Fitting a nanobody to a mixed surface on an archaeal nucleotidyl transferase domain

The chemical problem at this site is to cover leucine and aromatic side chains while satisfying the charges and hydrogen-bonding groups among them. The surface, built from helices, a strand and a short loop, belongs to an archaeal polymerase nucleotidyl transferase domain-containing protein. All structures and binding outcomes described here are computed rather than measured.

Target sequence: MTVRQAILTGSRATGSYLEDSDVDLIIVSDDFSKMQLPERLRYLQKQWKSKIPLEAFGYTVDEFATLRRKSTYVKEAVRTGIVLVDRRTPTTS

Starting nanobody: QVQLQESGGGLVQAGGSLRLSCAASGGSISDYNVGWFRQAPGKEREFVAASYWIGGSTYYADSVRGRFTISRDNAKNTVYLEMNSLKPEDTAVYYCAAGDPGGTSVSRPRSYDFWGQGTQVTVSS

Co-folded model of the target and the binder:
């Protein structure tokens, strides 16, 4: 799948986590347009190889843009999260 | 803050149908994931159905799939649960819930910030 953005969020992004805390991820890809939301969650869980619990959502580019306006969770993730992947703006470096 | 109030519960014979309503005020359901949960006496609260904010996607517990339908009417600011082919084991208090549209698993009660008071559904054999 082509990942456009991946953002680590939650306590692990802010440094306030316990060692066993969930990993919270937002994954943005238009490949999700072919999947209903429950399928996206199952797909992401299957890709996750760690024993640490994953809490993740997959969104298309357009869905993510809307959620940045409507969702307190997504607004906070964009404000405080750690960008792990960003292919929206191929680097000039 | 959104406030939720369920209605439409009652007594119904097995095989019958019932539609629950969840009226919202103080906020718009178009801004939330919405869900229905139920709790029978002596049991933990159980997931029934959810409607994701995104695109009308829905998710159902295995025990109700094919019999229950969750829907929204944004103009009336109301969430519905249409229940068909009711069984005695569907007897419970049914709760409506709303949570952040970008939040996590909709089948977990912790994903919901706002809850109604509940409406009793009783299915006689």
């Amino acid at each position: 799948m082509t990942v456009r953005q991946a953002i680590l969020t939650g306590s692990r992004a802010t440094g306030s986590y316990l060692e066993d805390s969930d990993v919270d991820l937002i994954i943005v890809s238009d490949d999700f347009s072919k999947m209903q939301l429950p399928e996206r969650l199952r797909y992401l869980q299957k890709q996750w190889k760690s024993k640490i619990p994953l809490e993740a959502f997959g969104y298309t580019v357009d869905e993510f843009a809307t959620l940045r306006r409507k969702s307190t969770y997504v607004k906070e993730a964009v404000r405080t999260g750690i960008v792990l992947v960003d292919r929206r703006t191929p680097t000039t470096s | 803050q959104v406030q939720l109030q369920e209605s439409g519960g009652g007594l119904v014979q097995a095989g019958g149908s019932l539609r629950l309503s969840c009226a919202a005020s103080g906020g718009s359901i178009s801004d939330y994931n919405v869900g229905w949960f139920r709790q029978a006496p002596g049991k933990e609260r159980e997931f029934v159905a959810a409607s994701y904010w995104i695109g009308g996607s829905t998710y159902y517990a295995d025990s109700v799939r094919g019999r229950f339908t969750i829907s929204r009417d944004n103009a009336k600011n109301t969430v519905y649960l249409e229940m068909n082919s009711l069984k005695p084991e569907d007897t419970a208090v049914y709760y409506c819930a709303a949570g952040d549209p970008g939040g996590t698993s909709v089948s977990r009660p912790r994903s919901y910030d706002f809850w109604g008071q509940g409406t009793q559904v009783t299915v006689s054999s």

Numbering is sequential along each chain, with no antibody scheme applied. In the nanobody's CDR1, Asp31 forms a salt bridge with target Lys70. In CDR2, Tyr52 rests on target Leu37, Trp53 on Thr66, Leu67 and Lys70, and Ile54 on Leu37, Tyr59 and Glu63. In CDR3, Asp100 hydrogen-bonds to target Ser71 and the backbone of Thr72 and Tyr73, Pro101 lies against Leu67 and Ser71, and the Gly102 backbone bonds to Tyr59. Each step makes substitutions in the best nanobody so far, the parent sequence, which is replaced only when improved upon.

On a first pass, P101D with T104V seems to hurt predicted binding severely. Pro101 covers target Leu67 and Ser71, whereas Thr104 only grazes Glu55 and Phe57. The variant has no reliable pose, perhaps because aspartate removes a rigid ring and sets a charge beside leucine.

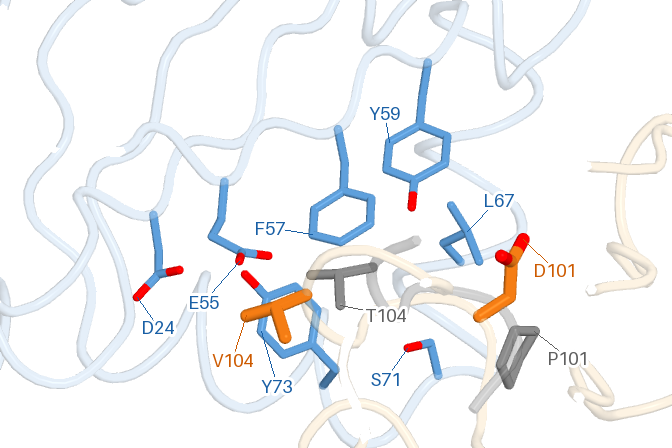
P101D and T104V near target Phe57, Leu67 and Ser71, with old side chains gray, new ones orange and target residues blue. These views use one predicted model apiece and draw its polar contacts as dashes; a bond that most other predictions lack is treated as absent in the text.

In the S57G and D100Y variant, predicted recognition is far poorer than in the parent sequence, with no dependable pose. Ser57 in CDR2 merely brushes target Leu37, so the likelier cause is the loss of Asp100, whose compact carboxylate suits the hydrogen-bond donors of target residues 71 to 73.

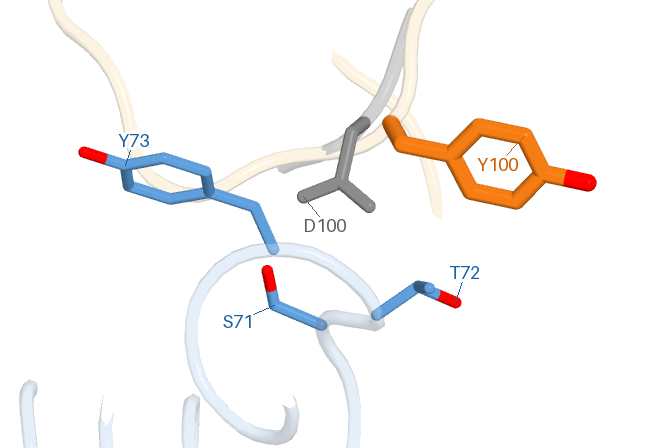
D100Y beside target Ser71, Thr72 and Tyr73, with the variant laid onto the parent's pose.

Carrying T58M and D100H, the binder forms a much weaker modelled interaction, and its placement is uncertain. Thr58 has no lasting target contact, which again implicates position 100. Histidine is polar, but probably cannot accept hydrogen bonds as a carboxylate does.

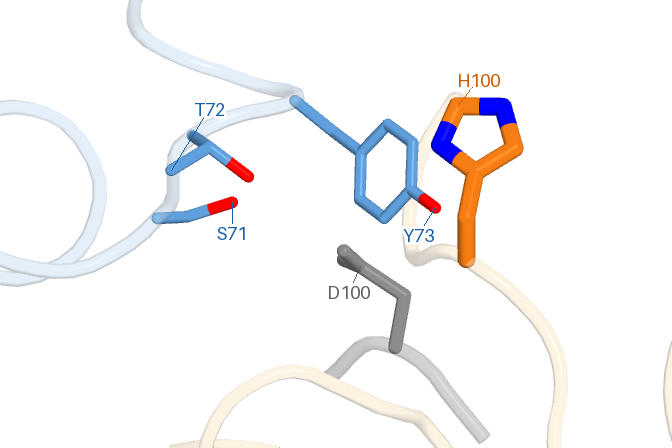
D100H beside target Ser71, Thr72 and Tyr73.

S30D seems neutral for predicted binding and is not retained. Neither serine nor aspartate at this CDR1 position touches the target consistently, so the added charge apparently finds no partner.

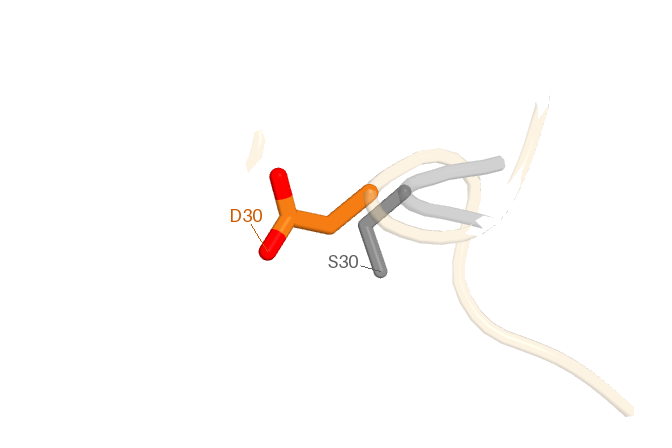
S30D, with no target residue near enough to draw.

With D100P and S105N, predicted recognition falls far below the parent's, and no credible complex emerges. Ser105 only skims target Phe57. Proline at 100, however, offers no side-chain acceptor for the target's Ser71 region and may also distort CDR3.

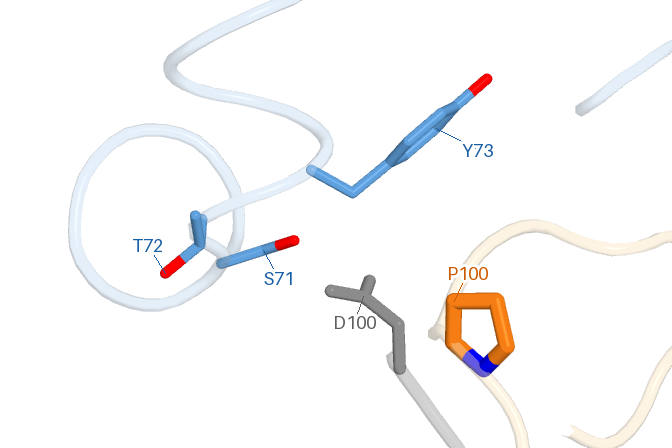
D100P beside target Ser71, Thr72 and Tyr73.

Carrying T104V and S105T, the binder forms a stronger modelled interaction and becomes the parent sequence. Val104, like the threonine before it, scarcely reaches target Phe57, but Thr105 gains a hydrogen bond to Glu55. The backbone bond to target Tyr59 passes from Gly102 to Gly103, and binder Ser57 now bonds to the Leu37 backbone. These branched residues may settle the loop, though their contributions cannot be separated. Since valine is tolerated here, P101D is the likelier culprit in the first step.

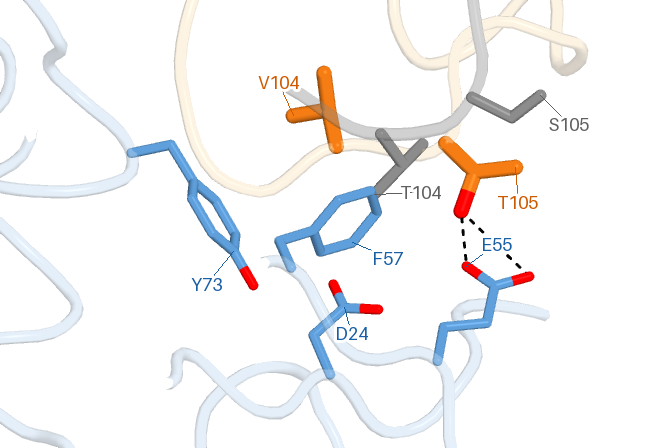
T104V and S105T near target Asp24, Glu55, Phe57 and Tyr73.

S57N with D100S seems to damage predicted binding heavily, leaving no trustworthy pose. Both positions make polar contacts in the parent: Ser57 with target Gln36 and the Leu37 backbone, and Asp100 with target residues 71 to 73. Serine is probably too short, and lacks the charge, to replace aspartate.

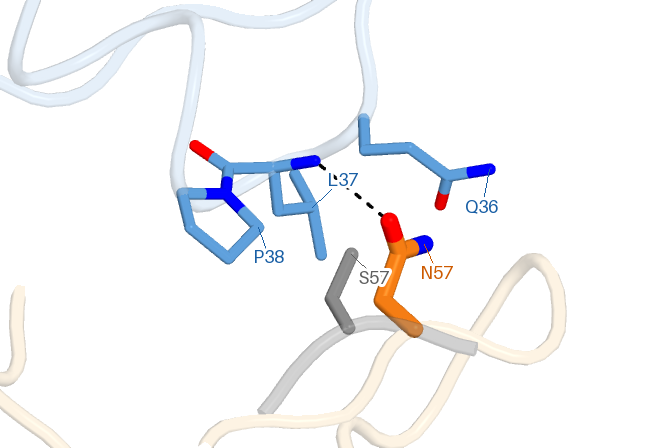
S57N near target Gln36, Leu37 and Pro38.

In the I54L, S57G and G103N variant, predicted recognition is much poorer, and the binder cannot be placed reliably. The substitutions reshape the side chain against target Leu37 and Glu63, delete the Ser57 hydroxyl and alter the glycine bonded to target Tyr59. No single cause can be identified.

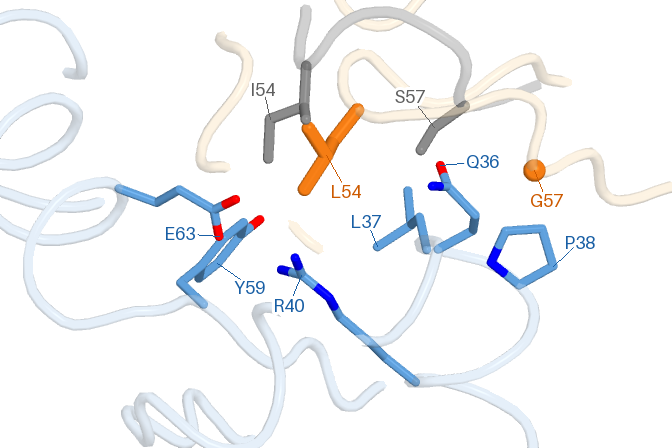
I54L and S57G near target Gln36, Leu37, Tyr59 and Glu63.

Carrying G102P alone, the binder forms a far weaker modelled interaction, with no convincing pose. Gly102 lies in light contact with target Tyr59, Leu67, Ser71, Tyr73 and Val74. Proline adds bulk, restricts the backbone and removes its amide hydrogen, any of which could be costly in so enclosed a position.

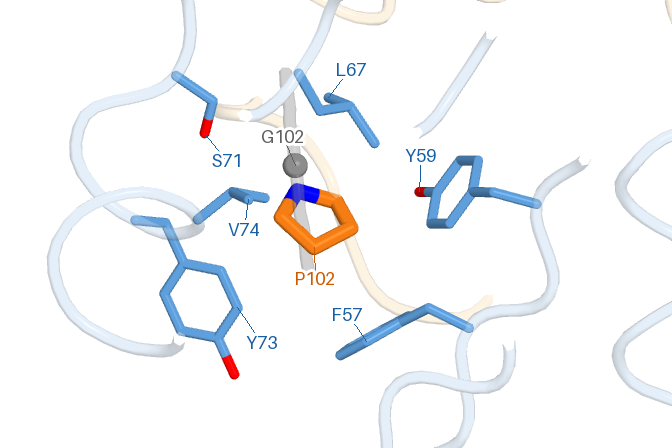
G102P among target Tyr59, Leu67, Ser71, Tyr73 and Val74.

D100S with R110T appears very harmful to predicted binding and yields no dependable complex. Arg110 makes no persistent target contact, so the lost Asp100 hydrogen bonds are the simplest explanation. Although aspartate is never replaced alone, the same outcome with different partners strengthens that inference.

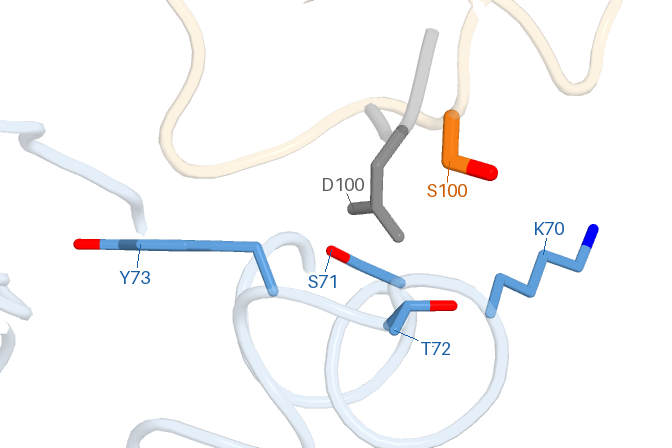
D100S near target Lys70, Ser71, Thr72 and Tyr73.

In the S57M and G102F variant, predicted recognition is poorer than the parent's. Met57 lies against target Gln36 and Leu37 without serine's hydrogen bonds. Phe102 presses on target Arg12, Ile26, Phe57, Tyr59, Tyr73 and Val74, and the pose shifts. The ring may find room only by displacing the binder, so wider contact need not mean a better fit.

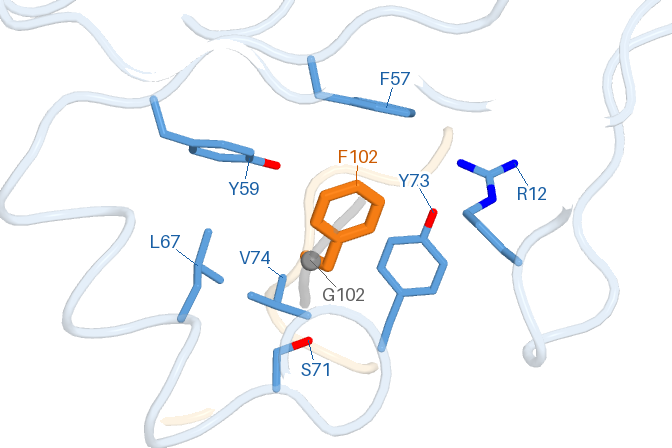
G102F among target Arg12, Phe57, Tyr59, Tyr73 and Val74.

Carrying G102L and G103V, the binder has a much weaker modelled interaction and no well-defined position. Nonpolar side chains suit the nearby target residues chemically, but replacing both glycines probably crowds the site and hinders the backbone bond to target Tyr59.

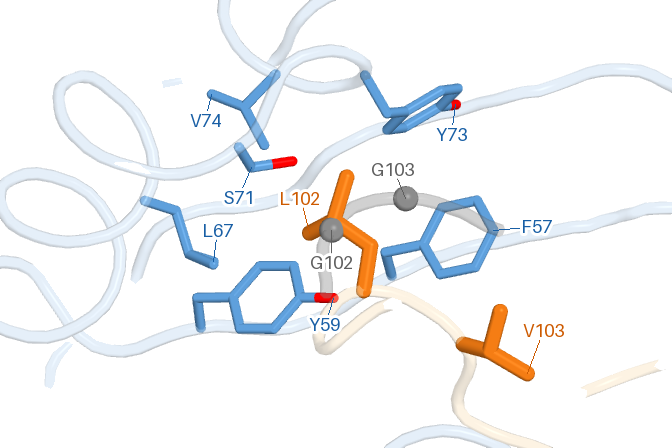
G102L and G103V near target Phe57, Tyr59, Leu67 and Tyr73.

G102I, T105K and R108N together seem to reduce predicted binding sharply, and no reliable pose remains. In the parent, Thr105 hydrogen-bonds to target Glu55 and Arg108 forms a salt bridge with it. Both partners change while a branched side chain enters the confined position 102, so several causes are plausible.

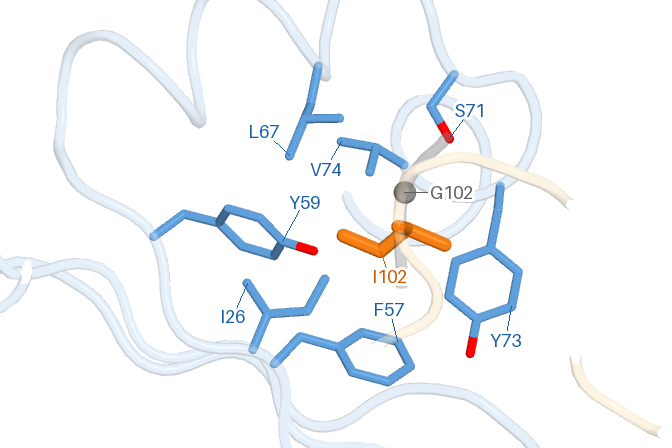
G102I near target Ile26, Phe57, Tyr59, Tyr73 and Val74.

With G103N and R108Y, predicted recognition is poorer than in the parent sequence. Asn103 only brushes target Phe57, though Gly102 takes over the bond to Tyr59 and Val104 settles against Phe57. Tyr108 loses the salt bridge to target Glu55, and binder Ser57 leaves Leu37. The missing charge pair may account for much of the decline.

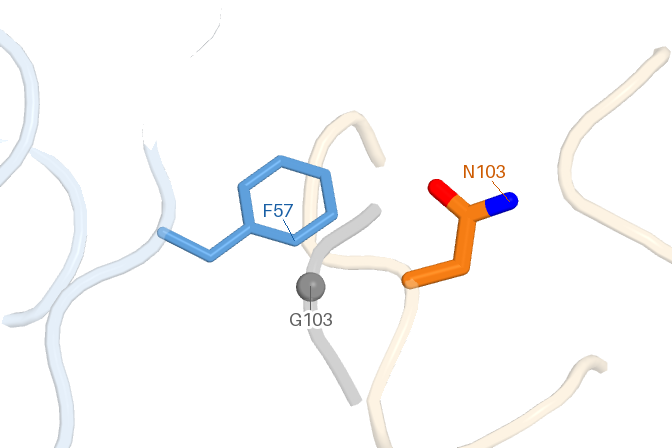
G103N beside target Phe57, with the parent laid onto the variant's pose.

Carrying T58A, G102A and G103D, the binder roughly matches the parent in modelled strength and is not retained. Position 58 gives up a faint contact with target Pro38. Ala102 fits against target Leu67 and Tyr73 and assumes the backbone bond to Tyr59, while Asp103 rests on Phe57. Val104 gains target Leu37 and Leu41, and Trp53 gains Lys70, but Ser57 loses Leu37 and Thr105 its bond to Glu55. These changes appear to cancel, and a methyl group evidently can fit at 102.

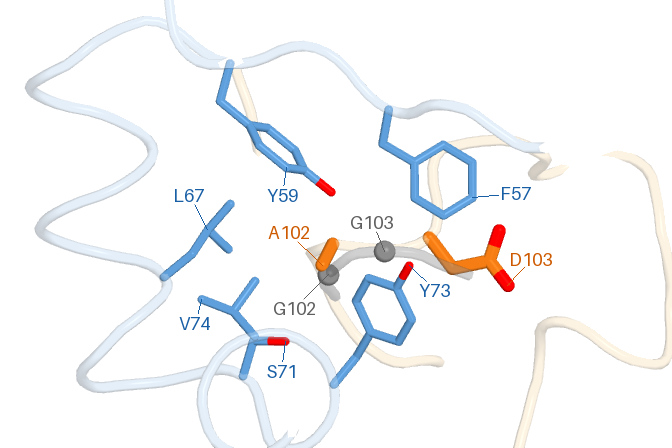
G102A and G103D near target Phe57, Tyr59, Leu67 and Tyr73.

G103A alone seems to hurt predicted binding. Alanine makes only a glancing contact with target Tyr73 and loses glycine's backbone bond to Tyr59. No neighbour takes over that bond, which plausibly explains the cost.

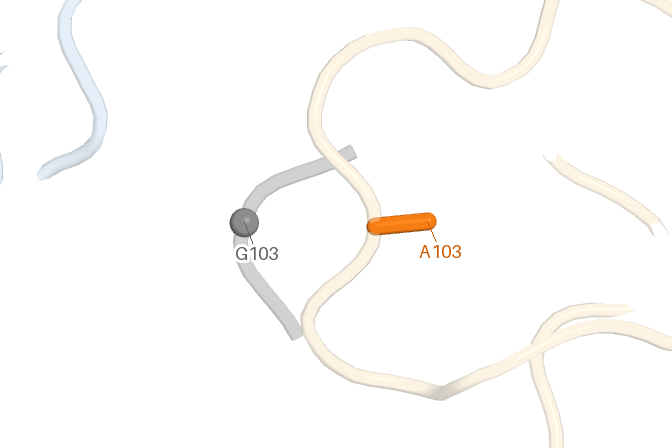
G103A, with the parent laid onto the variant's pose and no target residue near enough to draw.

In the W53L variant, predicted recognition improves, making this the parent sequence. Tryptophan covers target Thr66 and Leu67, whereas leucine only grazes Lys70. Ile54 now takes up Thr66 and Leu67, and the Ser30 backbone bonds to Lys70, suggesting that a smaller side chain lets neighbouring residues approach the helix. The gain comes despite Ser57 losing target Leu37 and Thr105 losing its bond to Glu55.

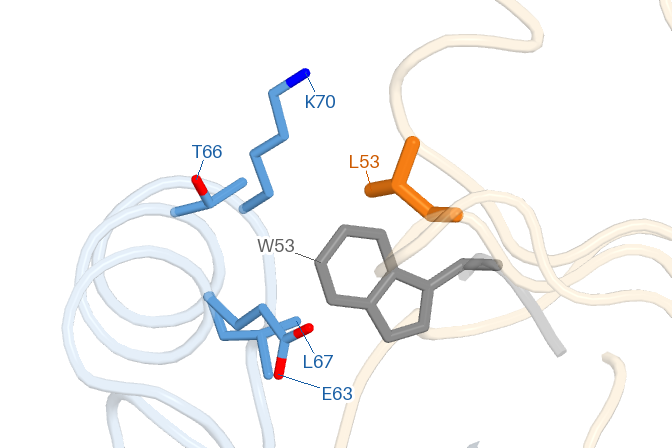
W53L near target Glu63, Thr66, Leu67 and Lys70.

Carrying G103Y, the binder forms a weaker modelled interaction than the parent. Tyrosine lies against target Tyr73 and Val104 gains Phe57, but the backbone bond to Tyr59 again disappears without replacement. The added packing apparently does not compensate.

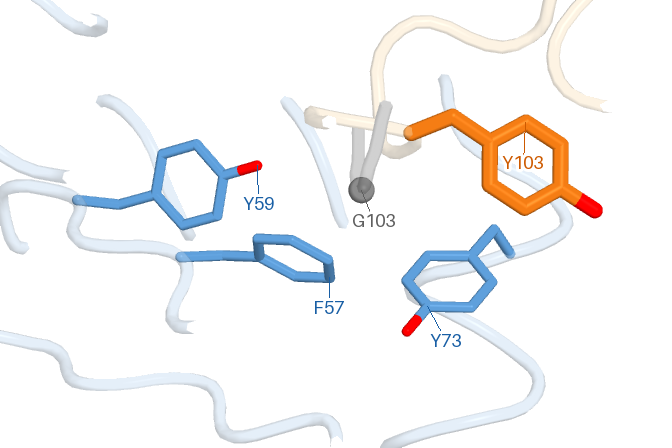
G103Y near target Phe57, Tyr59 and Tyr73.

G103N, V104L and P109I together seem to help predicted binding greatly, and all are retained. Asn103 rests on target Phe57, while Gly102 supplies the backbone bond to Tyr59. Where valine hardly reached Phe57, the longer Leu104 spans target Leu37, Phe57 and Tyr59. Position 109 stays out of steady contact. Leu53 gains target Lys70, Asp100 gains packing against Tyr73, and Ile54 exchanges Thr66 for Tyr59, while Ser57 loses its bond to Gln36. Better coverage of the hydrophobic patch is a reasonable explanation, although no substitution is tested alone.

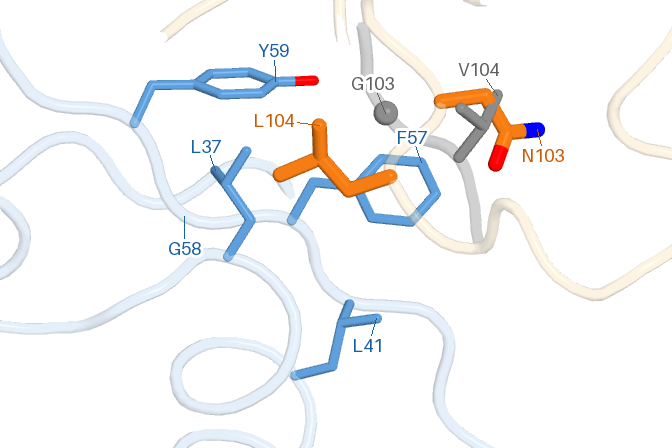
G103N and V104L near target Leu37, Leu41, Phe57 and Tyr59, with the parent laid onto the variant's pose.

This variant is the best overall, with a confidently modelled interface and much better predicted binding than the start. Its net substitutions are W53L, G103N, T104L, S105T and P109I.

Final nanobody: QVQLQESGGGLVQAGGSLRLSCAASGGSISDYNVGWFRQAPGKEREFVAASYLIGGSTYYADSVRGRFTISRDNAKNTVYLEMNSLKPEDTAVYYCAAGDPGNLTVSRIRSYDFWGQGTQVTVSS

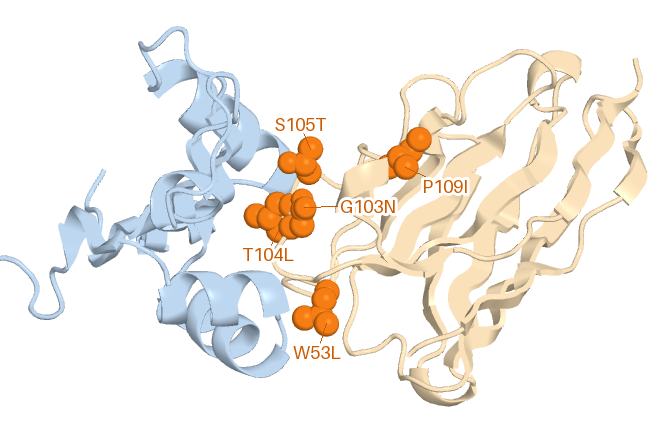
The final complex, with the target pale blue, the binder pale orange and side chains that differ from the start as orange spheres.

For this target, the predictions favor a polar anchor beside closely fitted nonpolar side chains. Binder Asp100 appears to provide the anchor at target residues 71 to 73, with Pro101 against Leu67 and a small residue at 102. A backbone bond to target Tyr59, from position 102 or 103, persists in every improved design. Around target Leu37, Phe57, Tyr59 and Leu67, the best model uses binder Tyr52, Ile54 and Leu104, and leucine is preferred to tryptophan at 53. Binder Asp31 and Arg108 complement the charges of target Lys70 and Glu55, whereas the hydrogen bonds of binder Ser57 and Thr105 seem dispensable. The predictions argue against replacing Asp100, putting a charge at 101, placing proline or a large side chain at 102, and changing Gly103 unless the loop can still bond to target Tyr59.